User: What is the target, and where does the antibody sit?

Advisor: The target is the RNA-binding protein KhpA from unclassified Elusimicrobiota, possibly just one domain. The site is a largely helical face with an adjoining strand, where hydrophobic side chains lie beside lysines and arginines. All structures and outcomes here are computed predictions about the interface, not measurements.

User: Here are the sequences, numbered sequentially along each chain.

Target: MKEAMCYLLNNLLEKREQAEIEYEEQGSISRFKIKVDPADRGKIIGKDGKIIRSLRNIFSIVGRKNNKKVFIEIV

Starting antibody Fv: VH: QVQLVESGPEMRKPGESLKISCKTSGYPSKLVVYAWVRQLPGKGLQWMGIILPFFSLIRYHPSVQGHVTMSTDSSLTTAYLQWSSLKASDTGIYYCARGDIFEALPQGFASWGQGTLVTVSS VL: DIQLTQSPDSLAVSLGERATINCKSSQSLLDDQDDEYLLAWYQHKSGQPPKLLFFWASTRASGVSDRFSGSGSGTDFTLTIDNLQAEDVALYYCQHTFDLPYNFGQGTKLEIK

A model of the two together, with the target as the first chain:
Amino acid sequence: MKEAMCYLLNNLLEKREQAEIEYEEQGSISRFKIKVDPADRGKIIGKDGKIIRSLRNIFSIVGRKNNKKVFIEIV
Amino acid sequence: QVQLVESGPEMRKPGESLKISCKTSGYPSKLVVYAWVRQLPGKGLQWMGIILPFFSLIRYHPSVQGHVTMSTDSSLTTAYLQWSSLKASDTGIYYCARGDIFEALPQGFASWGQGTLVTVSS
Amino acid sequence: DIQLTQSPDSLAVSLGERATINCKSSQSLLDDQDDEYLLAWYQHKSGQPPKLLFFWASTRASGVSDRFSGSGSGTDFTLTIDNLQAEDVALYYCQHTFDLPYNFGQGTKLEIK
């Protein structure tokens, strides 16, 4: 899942090298903590939150394949 | 403006195979999502399934699981819906939908094919 | 699986008046991480593909007249068409995108009275 998130973020971000992705699995829960350059924060959230909501939905579907509940936080 | 063009109307007998297609005018992208929706005679719209090629993920509605196969070509510009053995109850109109992975799932689909009429009768 | 029940199954409304279509979900469509309801509305006219009208219950899709509005929360959602026009004659469907499978409601037929 972390590699897929990295790929998706590379399609969104300008300063990709400054993105930090923490990924943790504990039991049935998977958590992403994503820190990006302030200039890119709007890109990962998107207009009216459309991008972050899409990411959460995408990884909800993908996580369900592996019996995981996925949480995504932008720090 | 992305256009989706579905293959033309099909007439078949029960037990025959069929593969219908949905081709986009857009450029290839790993980040595409396809869905199939049908309308059977006298019925409403029925969601059949979704394809997320980037994740190698296909999910079917339980009512068609094991009866149909959804796939894409290698360039991800054509989606397919396929039966190995048609039933008369498969008669209906089949729509494809396409979207960007960052838009389609929570928002639904803005781009649709014109529909493919499939008629299955003895 | 989440089921969507629309009401009424059909309705006839005079030109210029308001049409109201309801959709009820078998469970809440509230996303765990966001304050949005994962419900869409589609218009389907004979001989045409489905047309997205609203997503997230109340967000208008591009190219949709401001005579249309979507509302609701929890399990109860409403599509409203003000100042009804002849071109609004169609079947209307709600659909959820909360969890697979993404079921549609059974549809509501809107006619001119």

What does heavy-chain F102V with light-chain L100M do?

Advisor: Heavy-chain Phe102 packs against the target's Leu8, Leu12, Ile51 and Leu55, while light-chain Leu100 grazes Ile61. The pair is inferior by the score. Val102 keeps a backbone hydrogen bond to Ser54 but packs only against Ile51, and Met100 still grazes Ile61. Valine is probably too short for this hydrophobic patch.

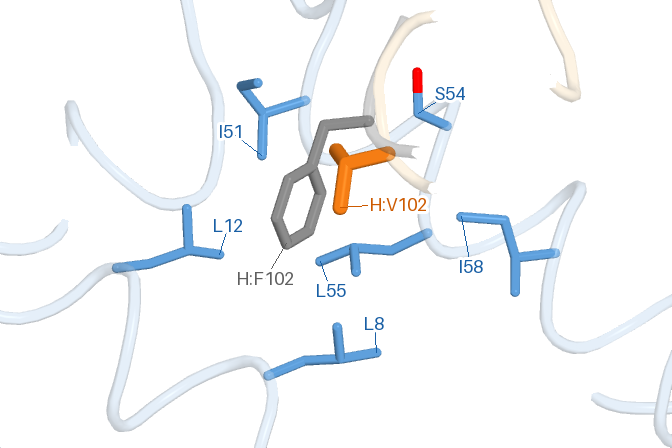
Heavy-chain F102V near Leu8, Leu12, Ile51 and Leu55, with the old side chain gray, the new orange and target residues blue. Here and below, any dashes link polar atoms that lie close in one sampled model; only those that persist from model to model count as bonds in the text.

User: What about heavy-chain P106G/Q107L with light-chain D31F?

Advisor: Pro106 rests on the target's Ser54 and Asn57, Gln107 brushes Lys50 and Ser54, and Asp31 has no stable partner. The modelled interface improves, making this the incumbent. Gly106 and Leu107 touch little, but Phe31 lies against the target's Arg56 and Ser60. That added surface may help, though the three mutations share the credit.

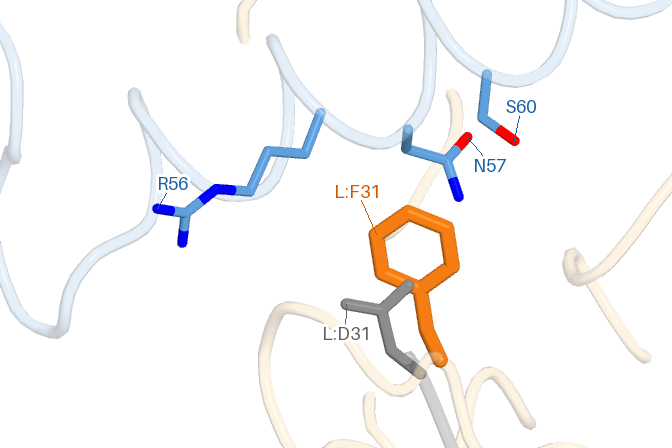
Light-chain D31F beside Arg56, Asn57 and Ser60.

User: And heavy-chain A104G?

Advisor: Ala104, in CDR-H3, makes no lasting target contact. Glycine is favored by the calculation and is carried forward. It only skims the target's Lys50, Ile51 and Ser54, but the backbone of heavy-chain Phe55 and Ser56 now hydrogen-bonds to Lys65. Extra loop freedom may let the antibody settle differently.

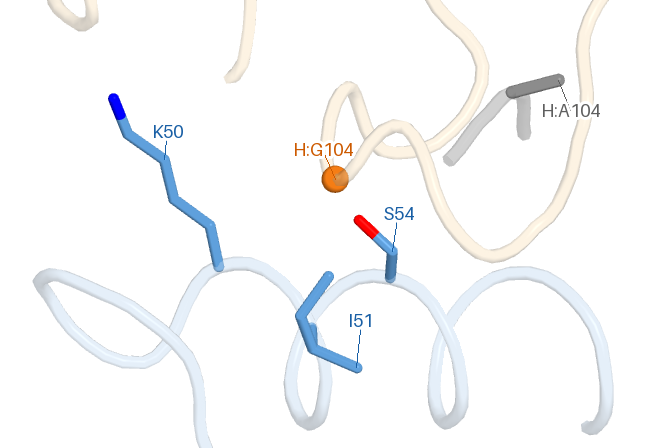
Heavy-chain A104G near Lys50, Ile51 and Ser54, with the old binder overlaid on the new pose.

User: How does heavy-chain I101A with light-chain D99H fare?

Advisor: Ile101 sits against the target's Leu55 and Ile58, and Asp99 forms a salt bridge with Arg64. This trial underperforms in silico by a wide margin. Ala101 hardly reaches Ile58, His99 merely packs on Arg64, and CDR-H3 loses backbone hydrogen bonds to Ser54. Lost hydrophobic bulk and lost charge pairing could both contribute.

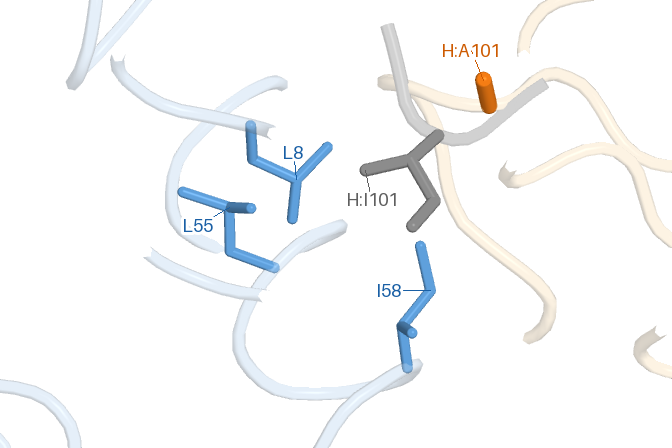
Heavy-chain I101A beside Leu8, Leu55 and Ile58.

User: What happens with light-chain F31R/T59M/D99G?

Advisor: Phe31 covers the target's Arg56 and Ser60, Thr59 grazes Lys50, and Asp99 pairs with Arg64. The modelled interface deteriorates sharply. Arg31 hydrogen-bonds to Asn57, Met59 meets Asp48, and Gly99 scarcely touches Arg64. Adding a positive charge and removing a negative one probably suits this basic surface poorly.

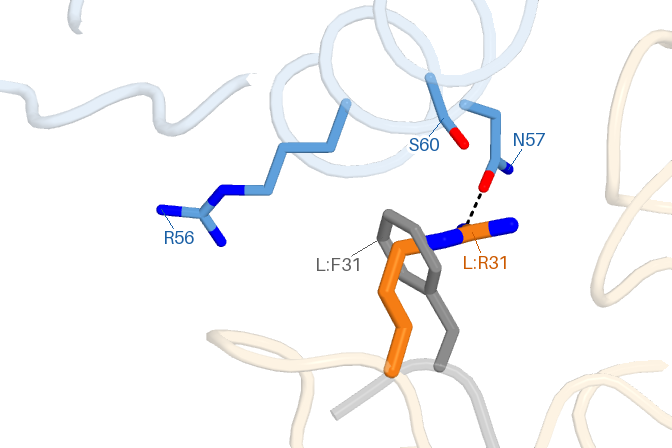
Light-chain F31R near Arg56, Asn57 and Ser60.

User: And heavy-chain L52Y?

Advisor: Leu52 lightly touches the target's Ile58 and Val62. Tyrosine is predicted to destabilize the complex greatly. It packs against Ile58, but heavy-chain Phe55 loses the target's Ala4, and the CDR-H2 backbone bonds to Lys65 disappear. The larger ring may push its loop out of place.

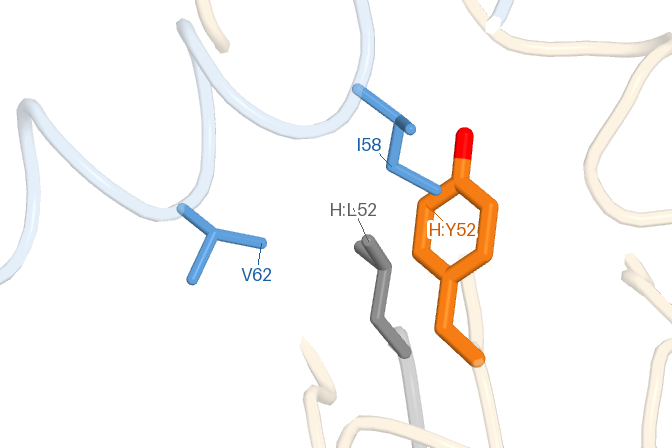
Heavy-chain L52Y beside Ile58 and Val62.

User: What does heavy-chain K30I do?

Advisor: Lys30 leans on the target's Tyr7. The score is essentially unchanged, so the incumbent stays. Isoleucine leans on the same ring, suggesting that this contact needs no charge.

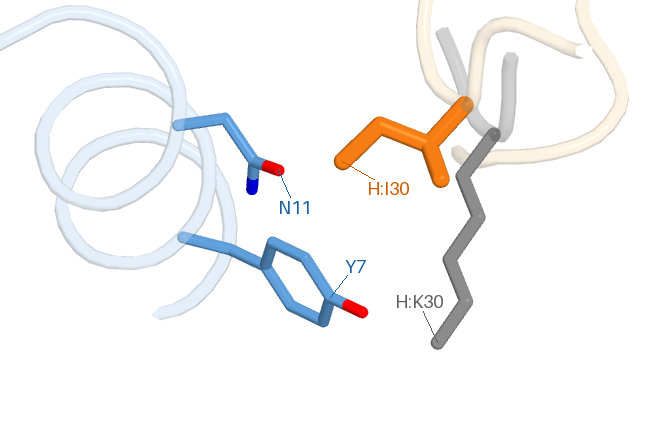
Heavy-chain K30I near Tyr7 and Asn11.

User: How about heavy-chain F55L/F102L?

Advisor: Phe55 contacts the target's Ala4, Ile58, Phe59 and Val62, and its backbone bonds to Lys65. Phe102 now lies on Leu8 and Leu12. The double mutation is superior by the score and becomes the incumbent. Leu55 keeps Phe59 and Val62, while Leu102 just brushes Leu12 and Ile51. Heavy-chain Lys30 and Leu31 gain the target's Asn11, and Leu52 gains Ile61. Smaller side chains may let their neighbors approach, but neither mutation is isolated.

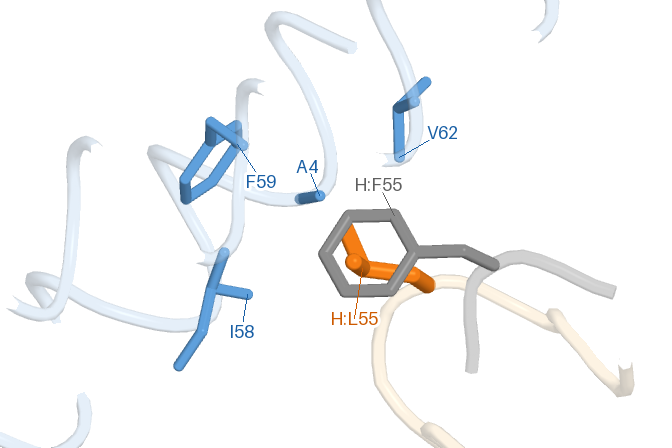
Heavy-chain F55L among Ala4, Ile58, Phe59 and Val62.

User: What about heavy-chain L107I with light-chain F98Y/L100I?

Advisor: By now Leu107 packs against the target's Ile58 and Ile61. Phe98 rests on Arg64 and bonds to it through its backbone, and Leu100 grazes Ile61. The calculation has no clear preference, so the incumbent stands. Ile107 trades Ile58 for Asn57 and the other two keep their contacts, as might be expected of conservative swaps.

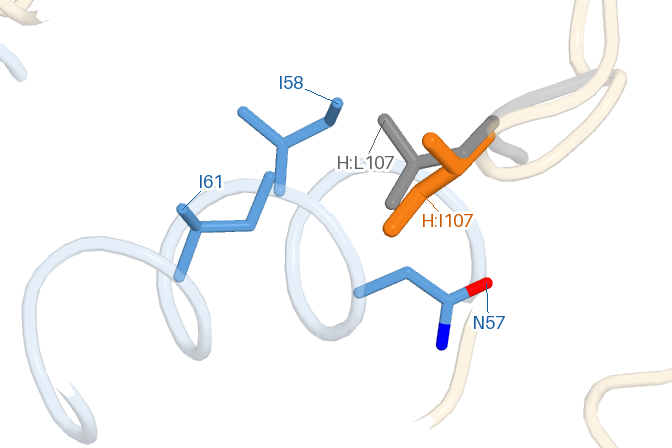
Heavy-chain L107I near Asn57, Ile58 and Ile61.

User: And heavy-chain F54L/L57F?

Advisor: Phe54 touches the target's Tyr7, and Leu57 touches Ile61 and Lys65. The pair performs on a par with the incumbent in silico and is not kept. Leu54 adds Ala4 and Phe57 adds Val62, but heavy-chain Ile101 loses the target's Leu55. Gains and losses may cancel.

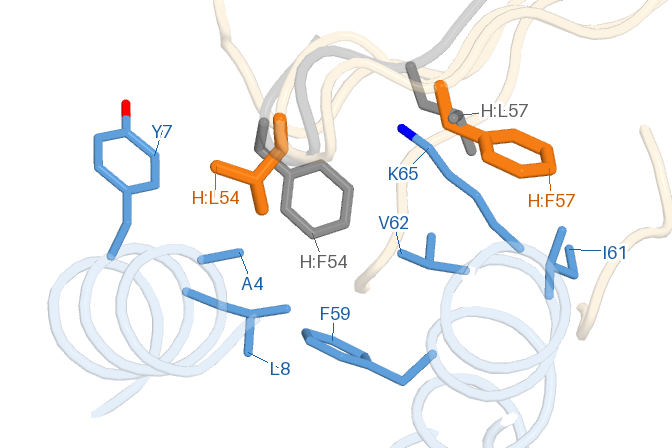
Heavy-chain F54L/L57F with Ala4, Tyr7, Ile61, Val62 and Lys65.

User: What does heavy-chain L102Y do?

Advisor: Leu102 has only glancing contact with the target's Leu12 and Ile51. The modelled interface holds level, and leucine stays. Tyr102 packs on Leu12 and hydrogen-bonds to the backbone of Asn11. That bond may only repay the cost of taking the hydroxyl out of water.

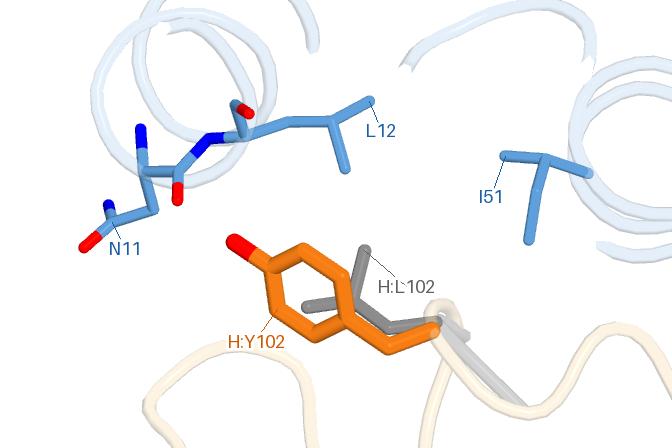
Heavy-chain L102Y near Asn11, Leu12 and Ile51.

User: And heavy-chain L105I?

Advisor: Leu105 hydrogen-bonds to the target's Ser54 through its backbone. Predicted stability is about the same, leaving the incumbent in place. Isoleucine keeps the bond, presumably because the side chain takes no part in it.

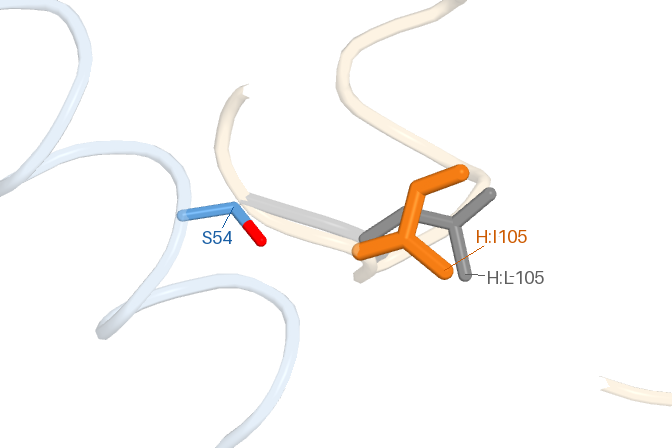
Heavy-chain L105I beside Ser54.

User: How does light-chain D32S/D34E fare?

Advisor: Asp32 forms a salt bridge with the target's Lys69. Asp34 forms one with Arg56 and packs against it and Arg53. The variant ties by the score and is set aside. Glu34 preserves its contacts, Ser32 hardly reaches Lys69, and light-chain Gln33 loses hydrogen bonds to Arg56 and Val70. The contacts don't explain why these losses cost so little.

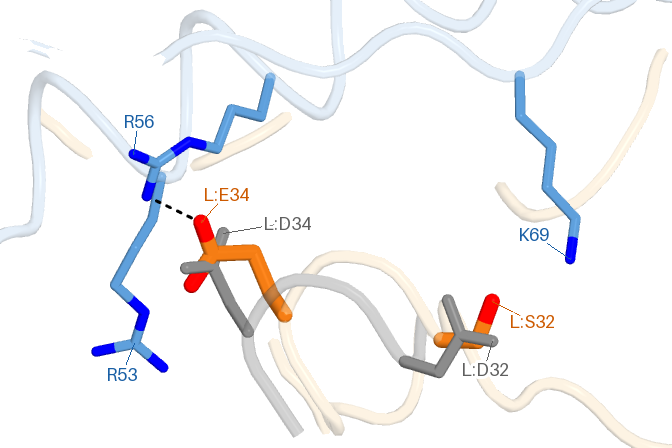
Light-chain D32S/D34E with Arg53, Arg56 and Lys69.

User: What about light-chain D99Y?

Advisor: In this incumbent, Asp99 packs against the target's Arg64 without a salt bridge. Tyrosine is neither favored nor disfavored, so aspartate remains. The ring also packs against Arg64, suggesting that charge is dispensable here in this pose. The earlier setbacks involving this position may owe much to the accompanying mutations.

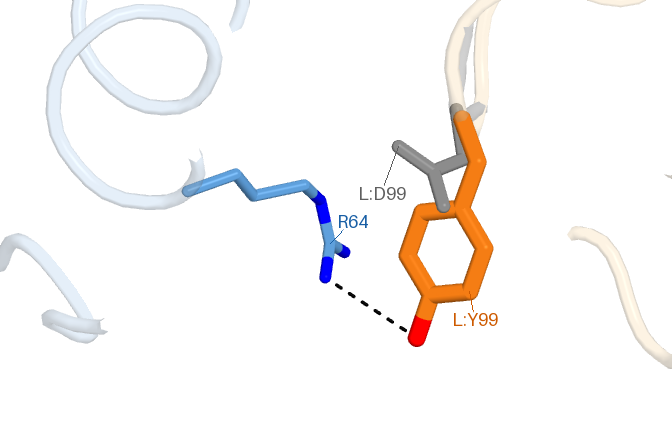
Light-chain D99Y beside Arg64.

User: And heavy-chain L57F with light-chain E36W/T59E?

Advisor: Leu57 contacts the target's Ile61 and Lys65. Glu36 forms a salt bridge with Arg53 and a hydrogen bond with Asn57, and Thr59 skims Lys50. The combination is disfavored by the calculation. Phe57 again adds Val62 and Glu59 pairs with Lys50, but Trp36 only packs on Arg53, and light-chain Asp34 loses its packing on both arginines. Since L57F appeared in a neutral trial, losing Glu36's polar contacts is the likelier cause.

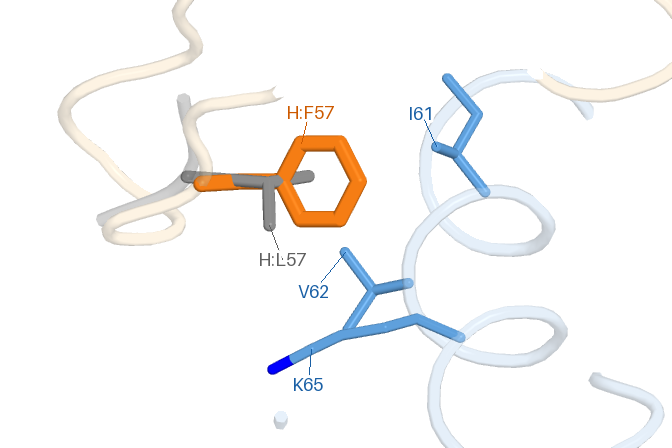
Heavy-chain L57F near Ile61, Val62 and Lys65.

User: Which design is best overall?

Advisor: The incumbent carrying heavy-chain F55L/F102L/A104G/P106G/Q107L and light-chain D31F. It is far superior to the start by the score, and its interface is confidently predicted.

Its sequence: VH: QVQLVESGPEMRKPGESLKISCKTSGYPSKLVVYAWVRQLPGKGLQWMGIILPFLSLIRYHPSVQGHVTMSTDSSLTTAYLQWSSLKASDTGIYYCARGDILEGLGLGFASWGQGTLVTVSS VL: DIQLTQSPDSLAVSLGERATINCKSSQSLLFDQDDEYLLAWYQHKSGQPPKLLFFWASTRASGVSDRFSGSGSGTDFTLTIDNLQAEDVALYYCQHTFDLPYNFGQGTKLEIK

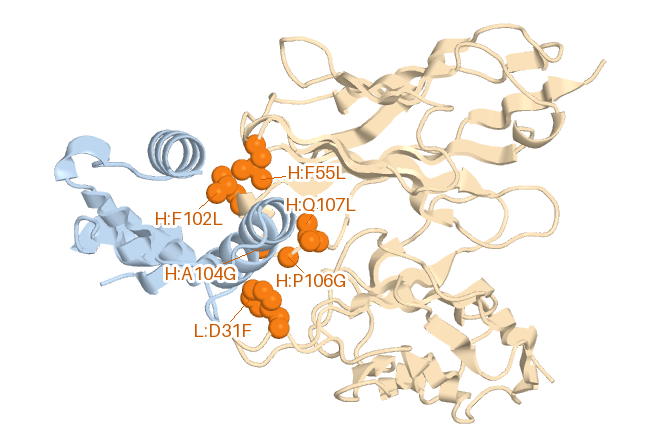
The final complex, with the target pale blue, the binder pale orange and side chains that differ from the start as orange spheres.

User: So what does this target want from a binder?

Advisor: The predictions favor mostly medium-sized hydrophobic side chains on the heavy chain. Ile101 and Leu107 cover the target's Leu55, Ile58 and Ile61, while Leu52, Leu55 and Leu57 cover Phe59, Ile61 and Val62. Leu31 and Phe54 meet the target's Tyr7. Position 102 takes leucine or tyrosine equally well. Glycine is favored at 104, in a loop whose backbone bonds to the target's Ser54.

On the light chain, they favor acidic residues at 34 and 36 facing the target's Arg56 and Arg53, with Phe31 and Trp56 lying against those arginines. The charges at light-chain 32 and 99 look less important.

The clearest thing to avoid is tyrosine at heavy-chain 52. On evidence from combined mutations, the predictions also disfavor alanine at heavy-chain 101, valine at heavy-chain 102, arginine at light-chain 31 and tryptophan at light-chain 36.